# Substitutions in a nanobody directed at PSF2

The target was the probable DNA replication complex GINS protein PSF2 from *Caenorhabditis*.

Target sequence: MNAERCEFIAGNSLIEVIPSISDDRPIHLISGDIGPFEAGVPCRIPVWTAILMKRKHNCKVVAPQWMDVDELKKILTSETESQGLAKLPDHFFEISHMLVRDAREDIFEVEAVKSLVQDIYDRRDAKLRSSAIEFLRQNQTCHAQLDNVQLIEASSARATLEACRQMGAVVRNKHESTPL

Starting nanobody, numbered sequentially: QVQLVESGGGSVQAGGSLRLSCAASGTTSGPKFMGWFRQAPGKEREGVAALKISKGRPYYADSVKGRFTVSLDNAKNTVYLQMNSLKPEDTALYYCAAGEGVSNYPLDAGFYKYWGQGTQVTVSA

The predicted pose of the binder on its target:
């Protein structure tokens, strides 16, 4: 699963927006109905819908509560001090990437937020690579600890483990084909 | 439920001062922003001042900059609005508001979930 597919799935998550326009009729979308809208009145809609409205300047996006420099610093500290992965909100990386890209003006301290999210990703990626190396070193006889892995991280980690398993299969087939 | 109770309103002559208080109760997960809004008769509600709770960082409308000061007493869960050099144009019903999110628009009422009942401020010429 690639980053585009992860963002598509994450786009179904609900996010709060403040509409700039009023419409007293529900909007019928493929993913279901949204609205009605009242200008200035917050409502919860799918992230992909919020981005479409933002591109037309029809709303202000209310960032998730975790998308705050103080909260992100706490998360980063937890990642740095723990051997395992911390529990993150669902679609943490996908939602932050989509909002920093497509709703930048609505994100408080957006450059610091972007930097902290990247630092959290890098820390977790290092832990995932270390777990994959230890799994291979033990000849796939132990279980990797993958608690709290995000969907986009799991796709990357699975591709790494699968490539390493294929290398193991190639070596094994070579051995079986060669007489002792 | 967060409950917000304003106090400290009243009547004052132009050039005078008032201090509004907003006591918050009812939740252990504190708001990230607290704001003061006002509404004069026949006008729309407007943001006056706001405070990012974790950093104590204040935000002010241009019309009150330099005259009003927002502050926080964490021990009492109380936000204050010190209003100096009051003008007749400052006459309004003043509301305290609390928001759970972080916003680039701290003076936009739409980002605030909890509201007080308001306290009247009247500034005579």
């Amino acid at each position: 699963m690639n980053a585009e597919r992860c963002e598509f799935i994450a786009g179904n998550s609900l996010i709060e927006v403040i509409p700039s326009i009023s419409d007293d009729r529900p909007i019928h979308l493929i993913s279901g109905d949204i609205g009605p809208f009242e200008a200035g009145v917050p409502c919860r809609i799918p992230v992909w819908t919020a981005i479409l409205m933002k591109r037309k300047h029809n709303c202000k996006v209310v960032a998730p509560q975790w998308m705050d420099v103080d909260e992100l610093k706490k998360i980063l500290t937890s990642e740095t001090e723990s051997q395992g992965l911390a529990k993150l909100p669902d679609h943490f990386f996908e939602i932050s990437h989509m909002l920093v890209r497509d709703a930048r003006e609505d994100i408080f301290e957006v450059e610091a937020v972007k930097s902290l999210v990247q630092d959290i990703y890098d820390r977790r990626d290092a832990k995932l690579r270390s777990s994959a190396i230890e799994f291979l070193r033990q000849n796939q006889t132990c279980h990797a600890q993958l608690d709290n892995v995000q969907l986009i991280e799991a796709s990357s980690a699975r591709a790494t483990l699968e490539a390493c398993r294929q290398m193991g299969a190639v070596v094994r087939n070579k051995h079986e084909s060669t007489p002792l | 439920q967060v409950q917000l109770v304003e106090s400290g309103g009243g009547s004052v002559q132009a050039g005078g001062s008032l201090r509004l208080s907003c006591a918050a109760s009812g939740t252990t997960s504190g708001p990230k922003f607290m704001g003061w809004f006002r509404q004069a008769p026949g006008k729309e509600r407007e943001g006056v001042a706001a405070l990012k709770i974790s950093k104590g960082r204040p935000y002010y409308a241009d019309s009150v900059k330099g005259r009003f000061t927002v502050s926080l007493d964490n021990a009492k869960n109380t936000v204050y609005l010190q209003m100096n050099s009051l003008k007749p144009e400052d006459t309004a019903l003043y509301y305290c508001a609390a928001g759970e999110g972080v916003s680039n628009y701290p003076l936009d009422a739409g980002f605030y979930k909890y509201w007080g009942q308001g306290t009247q401020v009247t500034v005579s010429a």

All structures and outcomes described here were predicted by computation, and none was measured.

## Trial 1

The binder received three substitutions: Tyr59 to His in CDR2, and Gly101 to Arg and Tyr105 to Phe in CDR3. Tyr59 had rested on target Phe108, Gly101 had no lasting contact, and Tyr105 had lain against target Lys60 and Asp106, hydrogen-bonding to the latter.

The variant was a better predicted binder and became the parent. Arg101 formed a salt bridge with target Glu16, lay along Val62 and Gln65, and hydrogen-bonded to the Ala63 backbone. Phe105 kept the packing without the hydrogen bond, while His59 lost contact. The arginine's reach plausibly helped, although its contribution was not isolated.

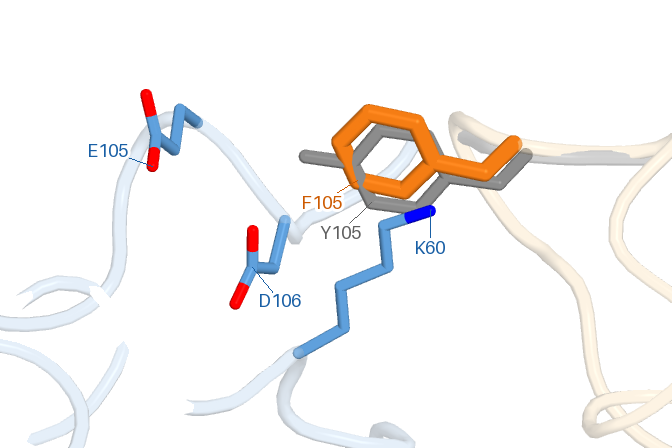
Tyr105 to Phe, with the old side chain gray, the new one orange, and target Lys60, Glu105 and Asp106 blue. The close-ups each come from a single predicted structure, whose polar contacts are dashed; the text goes by what most predictions agree on, which may be fewer bonds.

## Trial 2

Ser103 to Thr altered a CDR3 residue that only grazed target Phe108.

This was predicted to be helpful and was carried forward. Threonine made equally marginal contact, so the contacts did not explain the gain; its branched side chain may have steadied the loop.

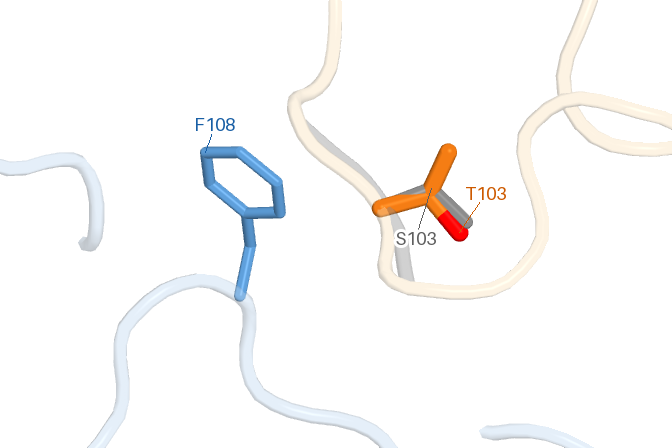
Ser103 to Thr beside target Phe108.

## Trial 3

Arg101 to Tyr was paired with Val102 to Pro in CDR3. The arginine had touched target Val62 and Gln65 and bonded to the Ala63 backbone; the valine had rested against target Asp68 and Phe108.

The result was a poorer predicted binder, and the parent stood. Both new residues preserved the packing, but the backbone hydrogen bond disappeared. That loss, or proline's constraint on the loop, could have been responsible.

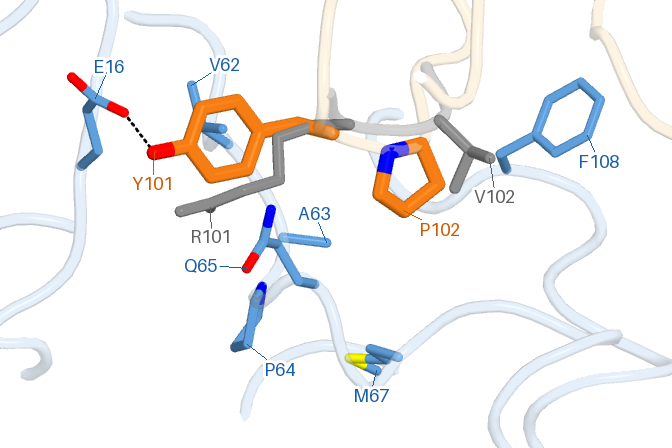
Arg101 to Tyr and Val102 to Pro, with target Val62, Ala63, Gln65 and Phe108.

## Trial 4

Lys52 to Arg in CDR2 accompanied Asp108 to Asn and Gly110 to Lys in CDR3. Lys52 had paired with target Asp68, Asp70 and Glu109 and touched Phe108. Binder Asp108 had paired with target Lys60, and Gly110 had brushed target Ile18, Gly40 and Pro42.

Predicted to be very harmful, the set was dropped. Arg52 lacked the salt bridge to target Glu109, neutral Asn108 lost the one to Lys60, and Lys110 met target Pro42. Binder Arg101 also lost its backbone bond. Lost charge pairing and a displaced CDR3 were both plausible causes.

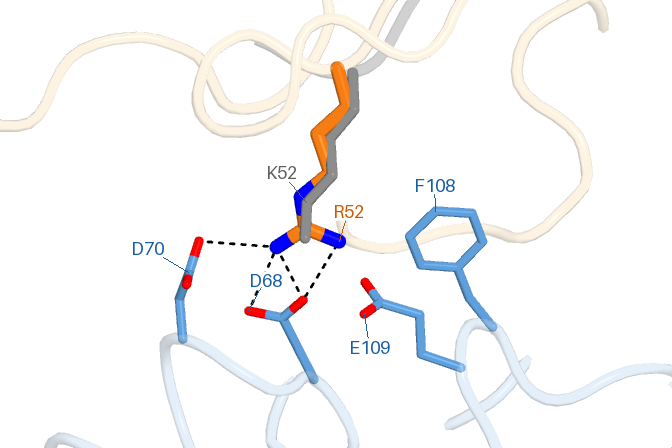
Lys52 to Arg among target Asp68, Asp70, Phe108 and Glu109.

## Trial 5

CDR3 received Glu100 to Thr, Thr103 to Ser and Asn104 to Asp. Glu100 and Thr103 had skimmed target Gln65 and Phe108, respectively. Asn104 had touched target Phe108 and hydrogen-bonded to the backbone of Glu105 and Ile107.

This variant was a far poorer predicted binder and was discarded. It could not be placed reliably on the target, leaving its contacts unknown. Aspartate lacks asparagine's hydrogen-bond donor and would bring negative charge to an acidic stretch, which may have compounded the loss of Thr103.

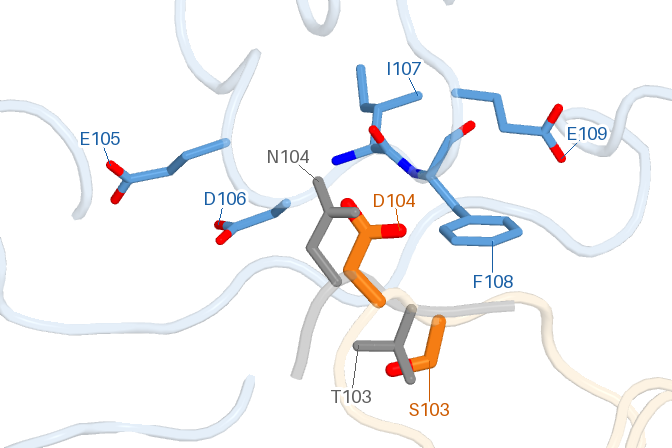
Asn104 to Asp and Thr103 to Ser near target Glu105, Ile107 and Phe108.

## Trial 6

Phe105 to Asp replaced the CDR3 ring lying against target Lys60 and Asp106.

The substitution was predicted to be very harmful and was not kept. Asp105 gained a salt bridge with target Lys60, but binder Arg101 lost its contacts with target Ala63 and Gln65. An ion pair apparently could not replace the ring's packing, particularly beside the target's negatively charged Asp106.

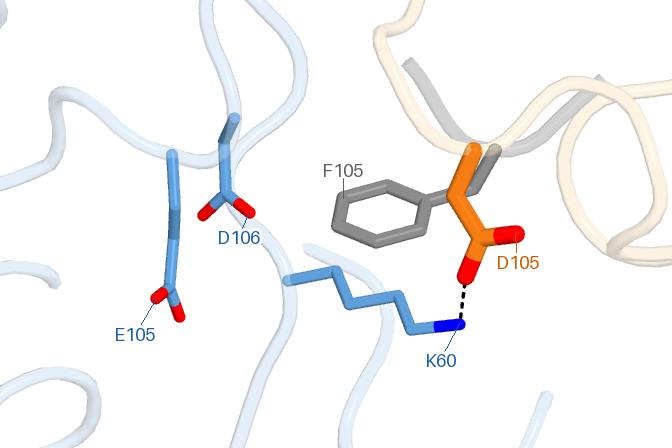
Phe105 to Asp with target Lys60, Glu105 and Asp106.

## Trial 7

Thr103 to Ala and Phe105 to Leu were made together in CDR3. The threonine had bordered target Phe108, and the phenylalanine had covered target Lys60 and Asp106.

A far poorer predicted binder resulted, and the parent was retained. No dependable binding arrangement emerged. Branched leucine may have been a poor substitute for a flat ring, though alanine could also have loosened the loop.

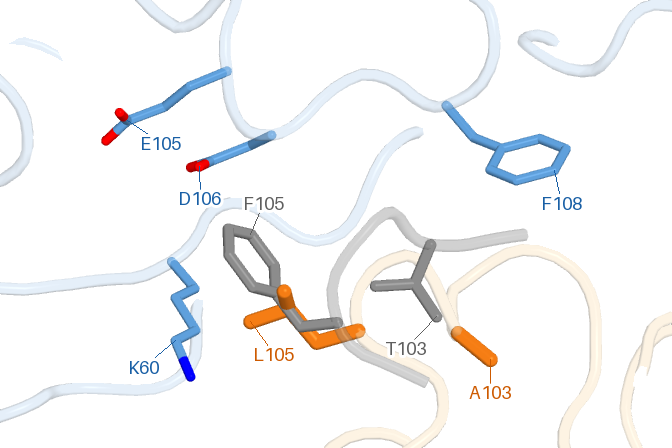
Phe105 to Leu and Thr103 to Ala, laid onto the parent's pose, with target Lys60, Asp106 and Phe108.

## Trial 8

Phe105 to Met came with Gly110 to Lys. These CDR3 positions had faced different patches, the ring contacting target Lys60 and Asp106 and the glycine just reaching Ile18, Gly40 and Pro42.

The pair was predicted to be very harmful and was set aside. Met105 touched target Ile18 and Lys60 but left Asp106, while Lys110 met target Pro42 and bonded to the Gly40 backbone. Binder Arg101 lost its hold on target Val62, Ala63 and Gln65, suggesting that the new contacts came at the expense of the loop's overall fit.

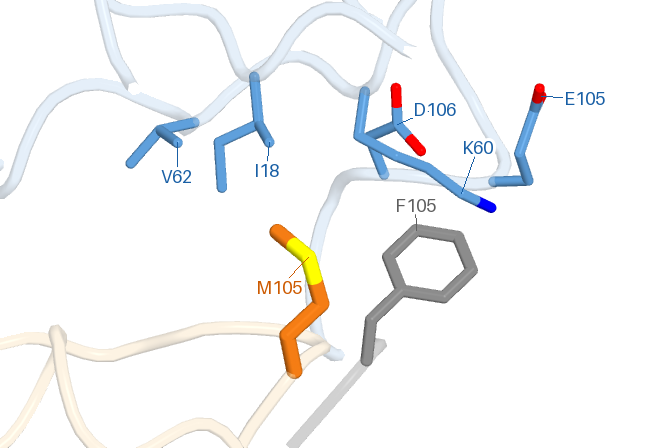
Phe105 to Met with target Ile18, Lys60 and Asp106.

## Trial 9

CDR2 received Lys52 to Tyr and His59 to Tyr. The lysine had formed salt bridges with target Asp68, Asp70 and Glu109 and touched Phe108; the histidine had no persistent partner.

The variant was a better predicted binder and became the new parent. Tyr52 gave up the salt bridges but lay against target Phe108, which the restored Tyr59 approached lightly. Aromatic packing may have been worth more here than ion pairs, which must compete with water, but neither substitution was tested alone.

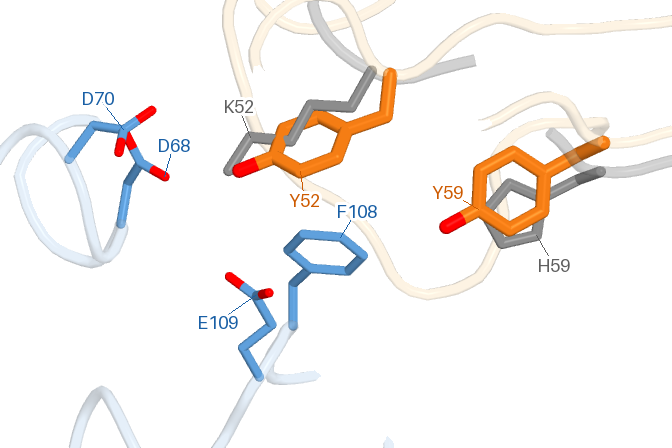
Lys52 to Tyr and His59 to Tyr with target Asp68, Asp70, Phe108 and Glu109.

## Trial 10

Gly110 to Asn added a side chain where CDR3 had brushed target Ile18, Gly40 and Pro42.

The change was predicted to be harmful, so glycine stayed. Asn110 settled against target Ile18, and binder Lys55 and Arg101 gained salt bridges with target Glu109 and Glu16, respectively. These gains did not explain the outcome; the loop may have depended on glycine's small size or backbone freedom.

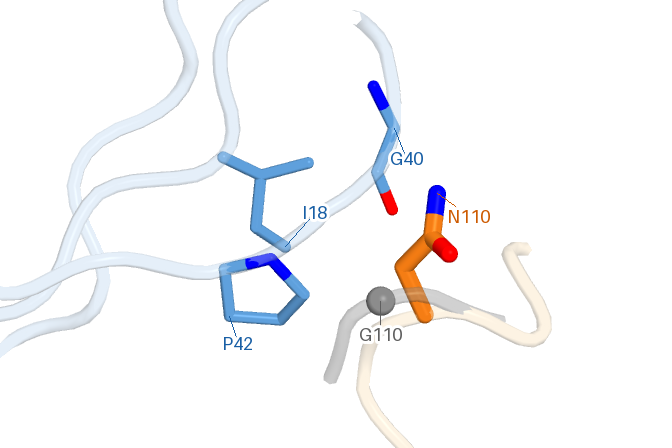
Gly110 to Asn facing target Ile18, Gly40 and Pro42.

## Trial 11

Ile53 to Val in CDR2 and Ala109 to Pro in CDR3 changed residues without lasting target contacts.

Together they were predicted to be harmless, though no improvement, and the parent remained. Neither new residue engaged the target, probably explaining the indifference.

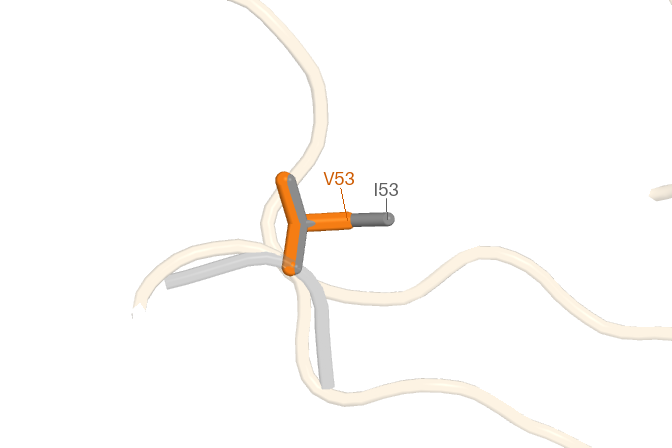
Ile53 to Val, with no target residue near enough to be drawn.

## Trial 12

Phe105 to His, Gly110 to Asn and Phe111 to Met were combined in CDR3. Phe105 had contacted target Lys60 and Asp106, Gly110 had bordered the target's Ile18 patch, and Phe111 had nestled against target Ile18, Lys60 and Val62.

The combination was a poorer predicted binder and was not retained. His105 touched target Lys60 and hydrogen-bonded to Asp106, Asn110 met target Ile18 and Gly40, and Met111 lost target Val62. Since Asn110 alone had been unfavorable, the other substitutions could not be assigned a cost.

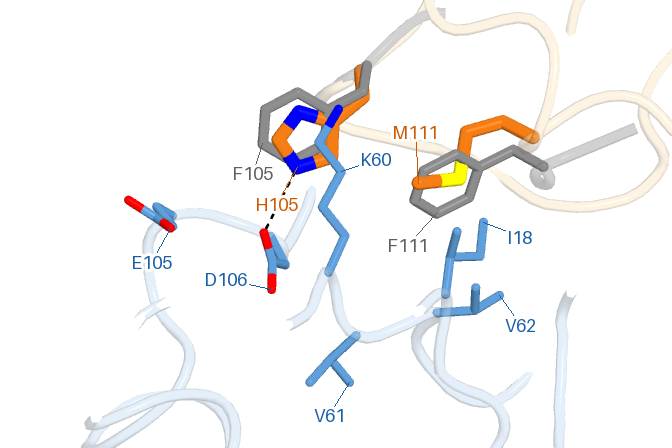
Phe111 to Met and Phe105 to His with target Ile18, Lys60, Val62 and Asp106.

## Trial 13

Phe33 to Trp in CDR1 accompanied Gly110 to Asn in CDR3. Phe33 had leaned on target Phe108, while Gly110 had grazed target Ile18, Gly40 and Pro42.

The pair, predicted to be very harmful, was rejected. Trp33 still touched target Phe108, and Asn110 engaged Ile18, Pro42 and the Gly40 backbone. However, binder Ser54 lost its hydrogen bond to target Asp70, and binder Phe111 left target Lys60. The decline exceeded that with Asn110 alone, suggesting that the bulkier tryptophan disturbed the fit.

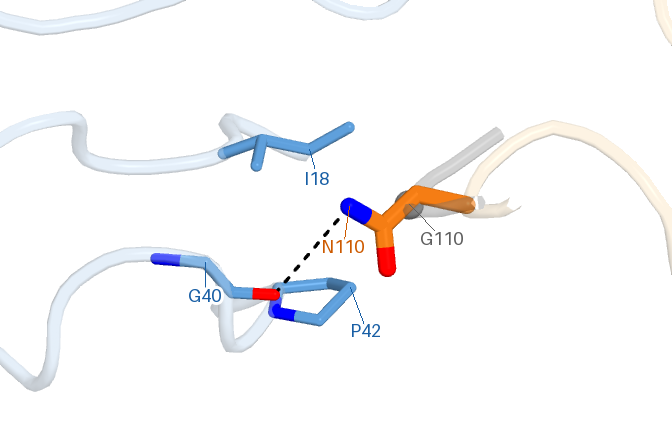
Gly110 to Asn beside target Ile18, Gly40 and Pro42.

## Trial 14

Lys32 to Arg exchanged the CDR1 residue that had formed salt bridges with target Asp68 and Glu71.

The variant was neither a better nor a poorer predicted binder, and lysine was kept. Arg32 paired with target Asp68 and Asp70, so this acidic cluster seemed to accept either positive side chain.

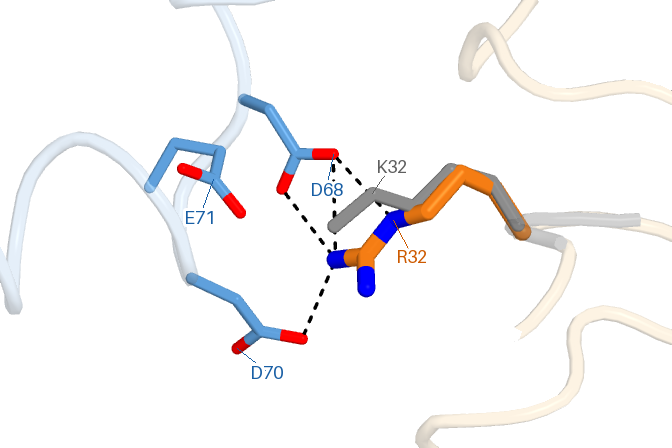
Lys32 to Arg with target Asp68, Asp70 and Glu71.

## Trial 15

Arg57 to Thr in CDR2 joined Glu100 to Thr and Phe105 to His in CDR3. Arg57 had skimmed target Phe108 and Glu109, Glu100 had just reached target Gln65, and Phe105 had rested on target Lys60 and Asp106.

The set was predicted to be harmless but did not displace the parent. Thr57 made no lasting contact, and the Thr100 backbone bonded to target Gln65. His105 lay against target Lys60 and hydrogen-bonded to Asp106. Its flat ring probably stood in for phenylalanine, although offsetting effects remained possible.

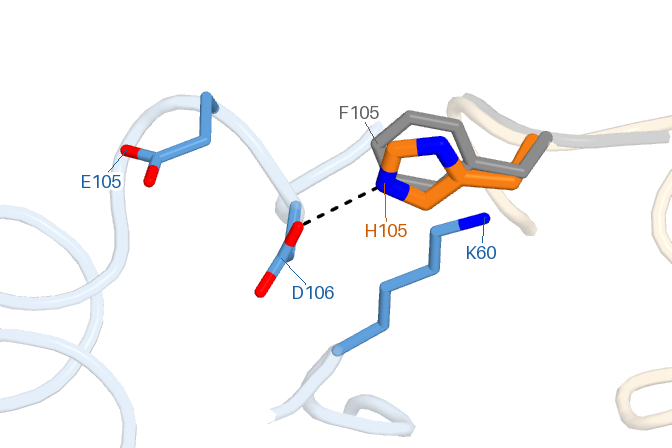
Phe105 to His with target Lys60, Glu105 and Asp106.

## Trial 16

Lys32 to Arg, Tyr52 to Arg and Phe105 to His spanned the three CDRs. Lys32 had paired with target Asp68 and Glu71, Tyr52 had touched target Phe108, and Phe105 had covered target Lys60 and Asp106.

This gave a far poorer predicted binder, which was discarded. Arg32 kept the salt bridges, His105 bonded to target Asp106, and Arg52 paired with target Asp68 and Asp70 while touching Phe108. Because Arg32 and His105 had been tolerated earlier, replacing the Tyr52 ring was the likeliest cause, despite the added ion pairs.

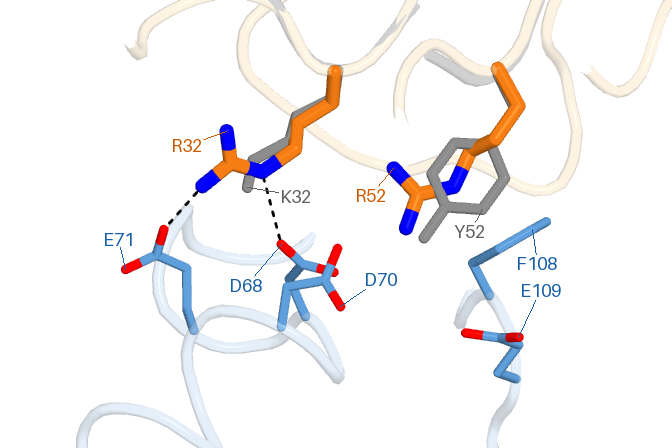
Tyr52 to Arg and Lys32 to Arg with target Asp68, Asp70, Glu71 and Phe108.

## Trial 17

Tyr52 to Trp in CDR2 was combined with Arg101 to Leu in CDR3. The tyrosine had contacted target Phe108; the arginine had stretched along target Val62, Pro64 and Gln65 and bonded to the Ala63 backbone.

These substitutions were predicted to be very harmful, and the parent stood. The variant's placement on the target was too uncertain to assign contacts. Leucine's side chain cannot hydrogen-bond, and tryptophan may have been too large; either could have contributed.

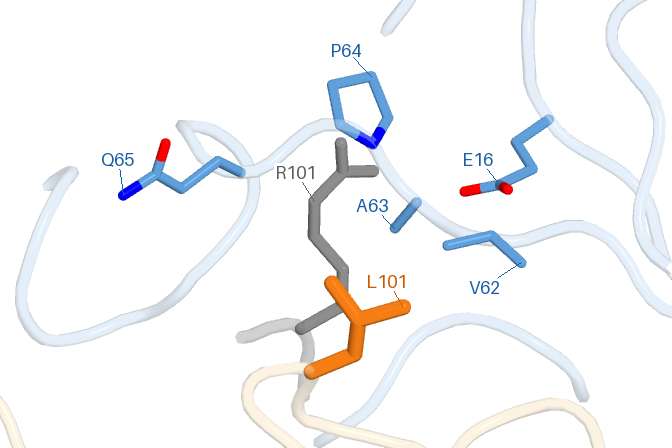
Arg101 to Leu with target Val62, Ala63, Pro64 and Gln65.

## The resulting design

The best design came from trial 9 and was a far better predicted binder than the start, with a confidently modelled interface. It carried Lys52 to Tyr, Gly101 to Arg, Ser103 to Thr and Tyr105 to Phe.

Final sequence: QVQLVESGGGSVQAGGSLRLSCAASGTTSGPKFMGWFRQAPGKEREGVAALYISKGRPYYADSVKGRFTVSLDNAKNTVYLQMNSLKPEDTALYYCAAGERVTNFPLDAGFYKYWGQGTQVTVSA

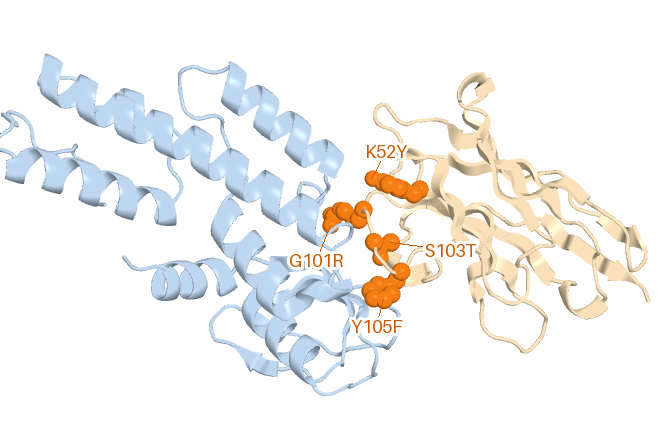
The final complex, with the target pale blue, the binder pale orange and side chains differing from the start as orange spheres.

The predictions favored surrounding target Phe108 with binder Phe33, Tyr52, Val102 and Asn104, with threonine at neighboring position 103. They also favored side chains able to hydrogen-bond to the target backbone, namely binder Arg101 and Asn104. Around target Lys60, the preferred binder offered an aromatic ring at 105, the negative charge of Asp108 and the packing of Phe111. The target's acidic cluster of Asp68, Asp70 and Glu71 was met by binder Ser54 and either lysine or arginine at 32.

Single substitutions argued against aspartate at binder position 105 and against exchanging Gly110 for asparagine. With less certainty, because they appeared only in combinations, the predictions disfavored arginine at 52, tryptophan at 33 or 52, aliphatic residues at 105, lysine at 110, and replacement of binder Arg101, Asn104 or Asp108. Overall, they favored keeping the aromatic packing and the existing backbone hydrogen bonds over adding salt bridges.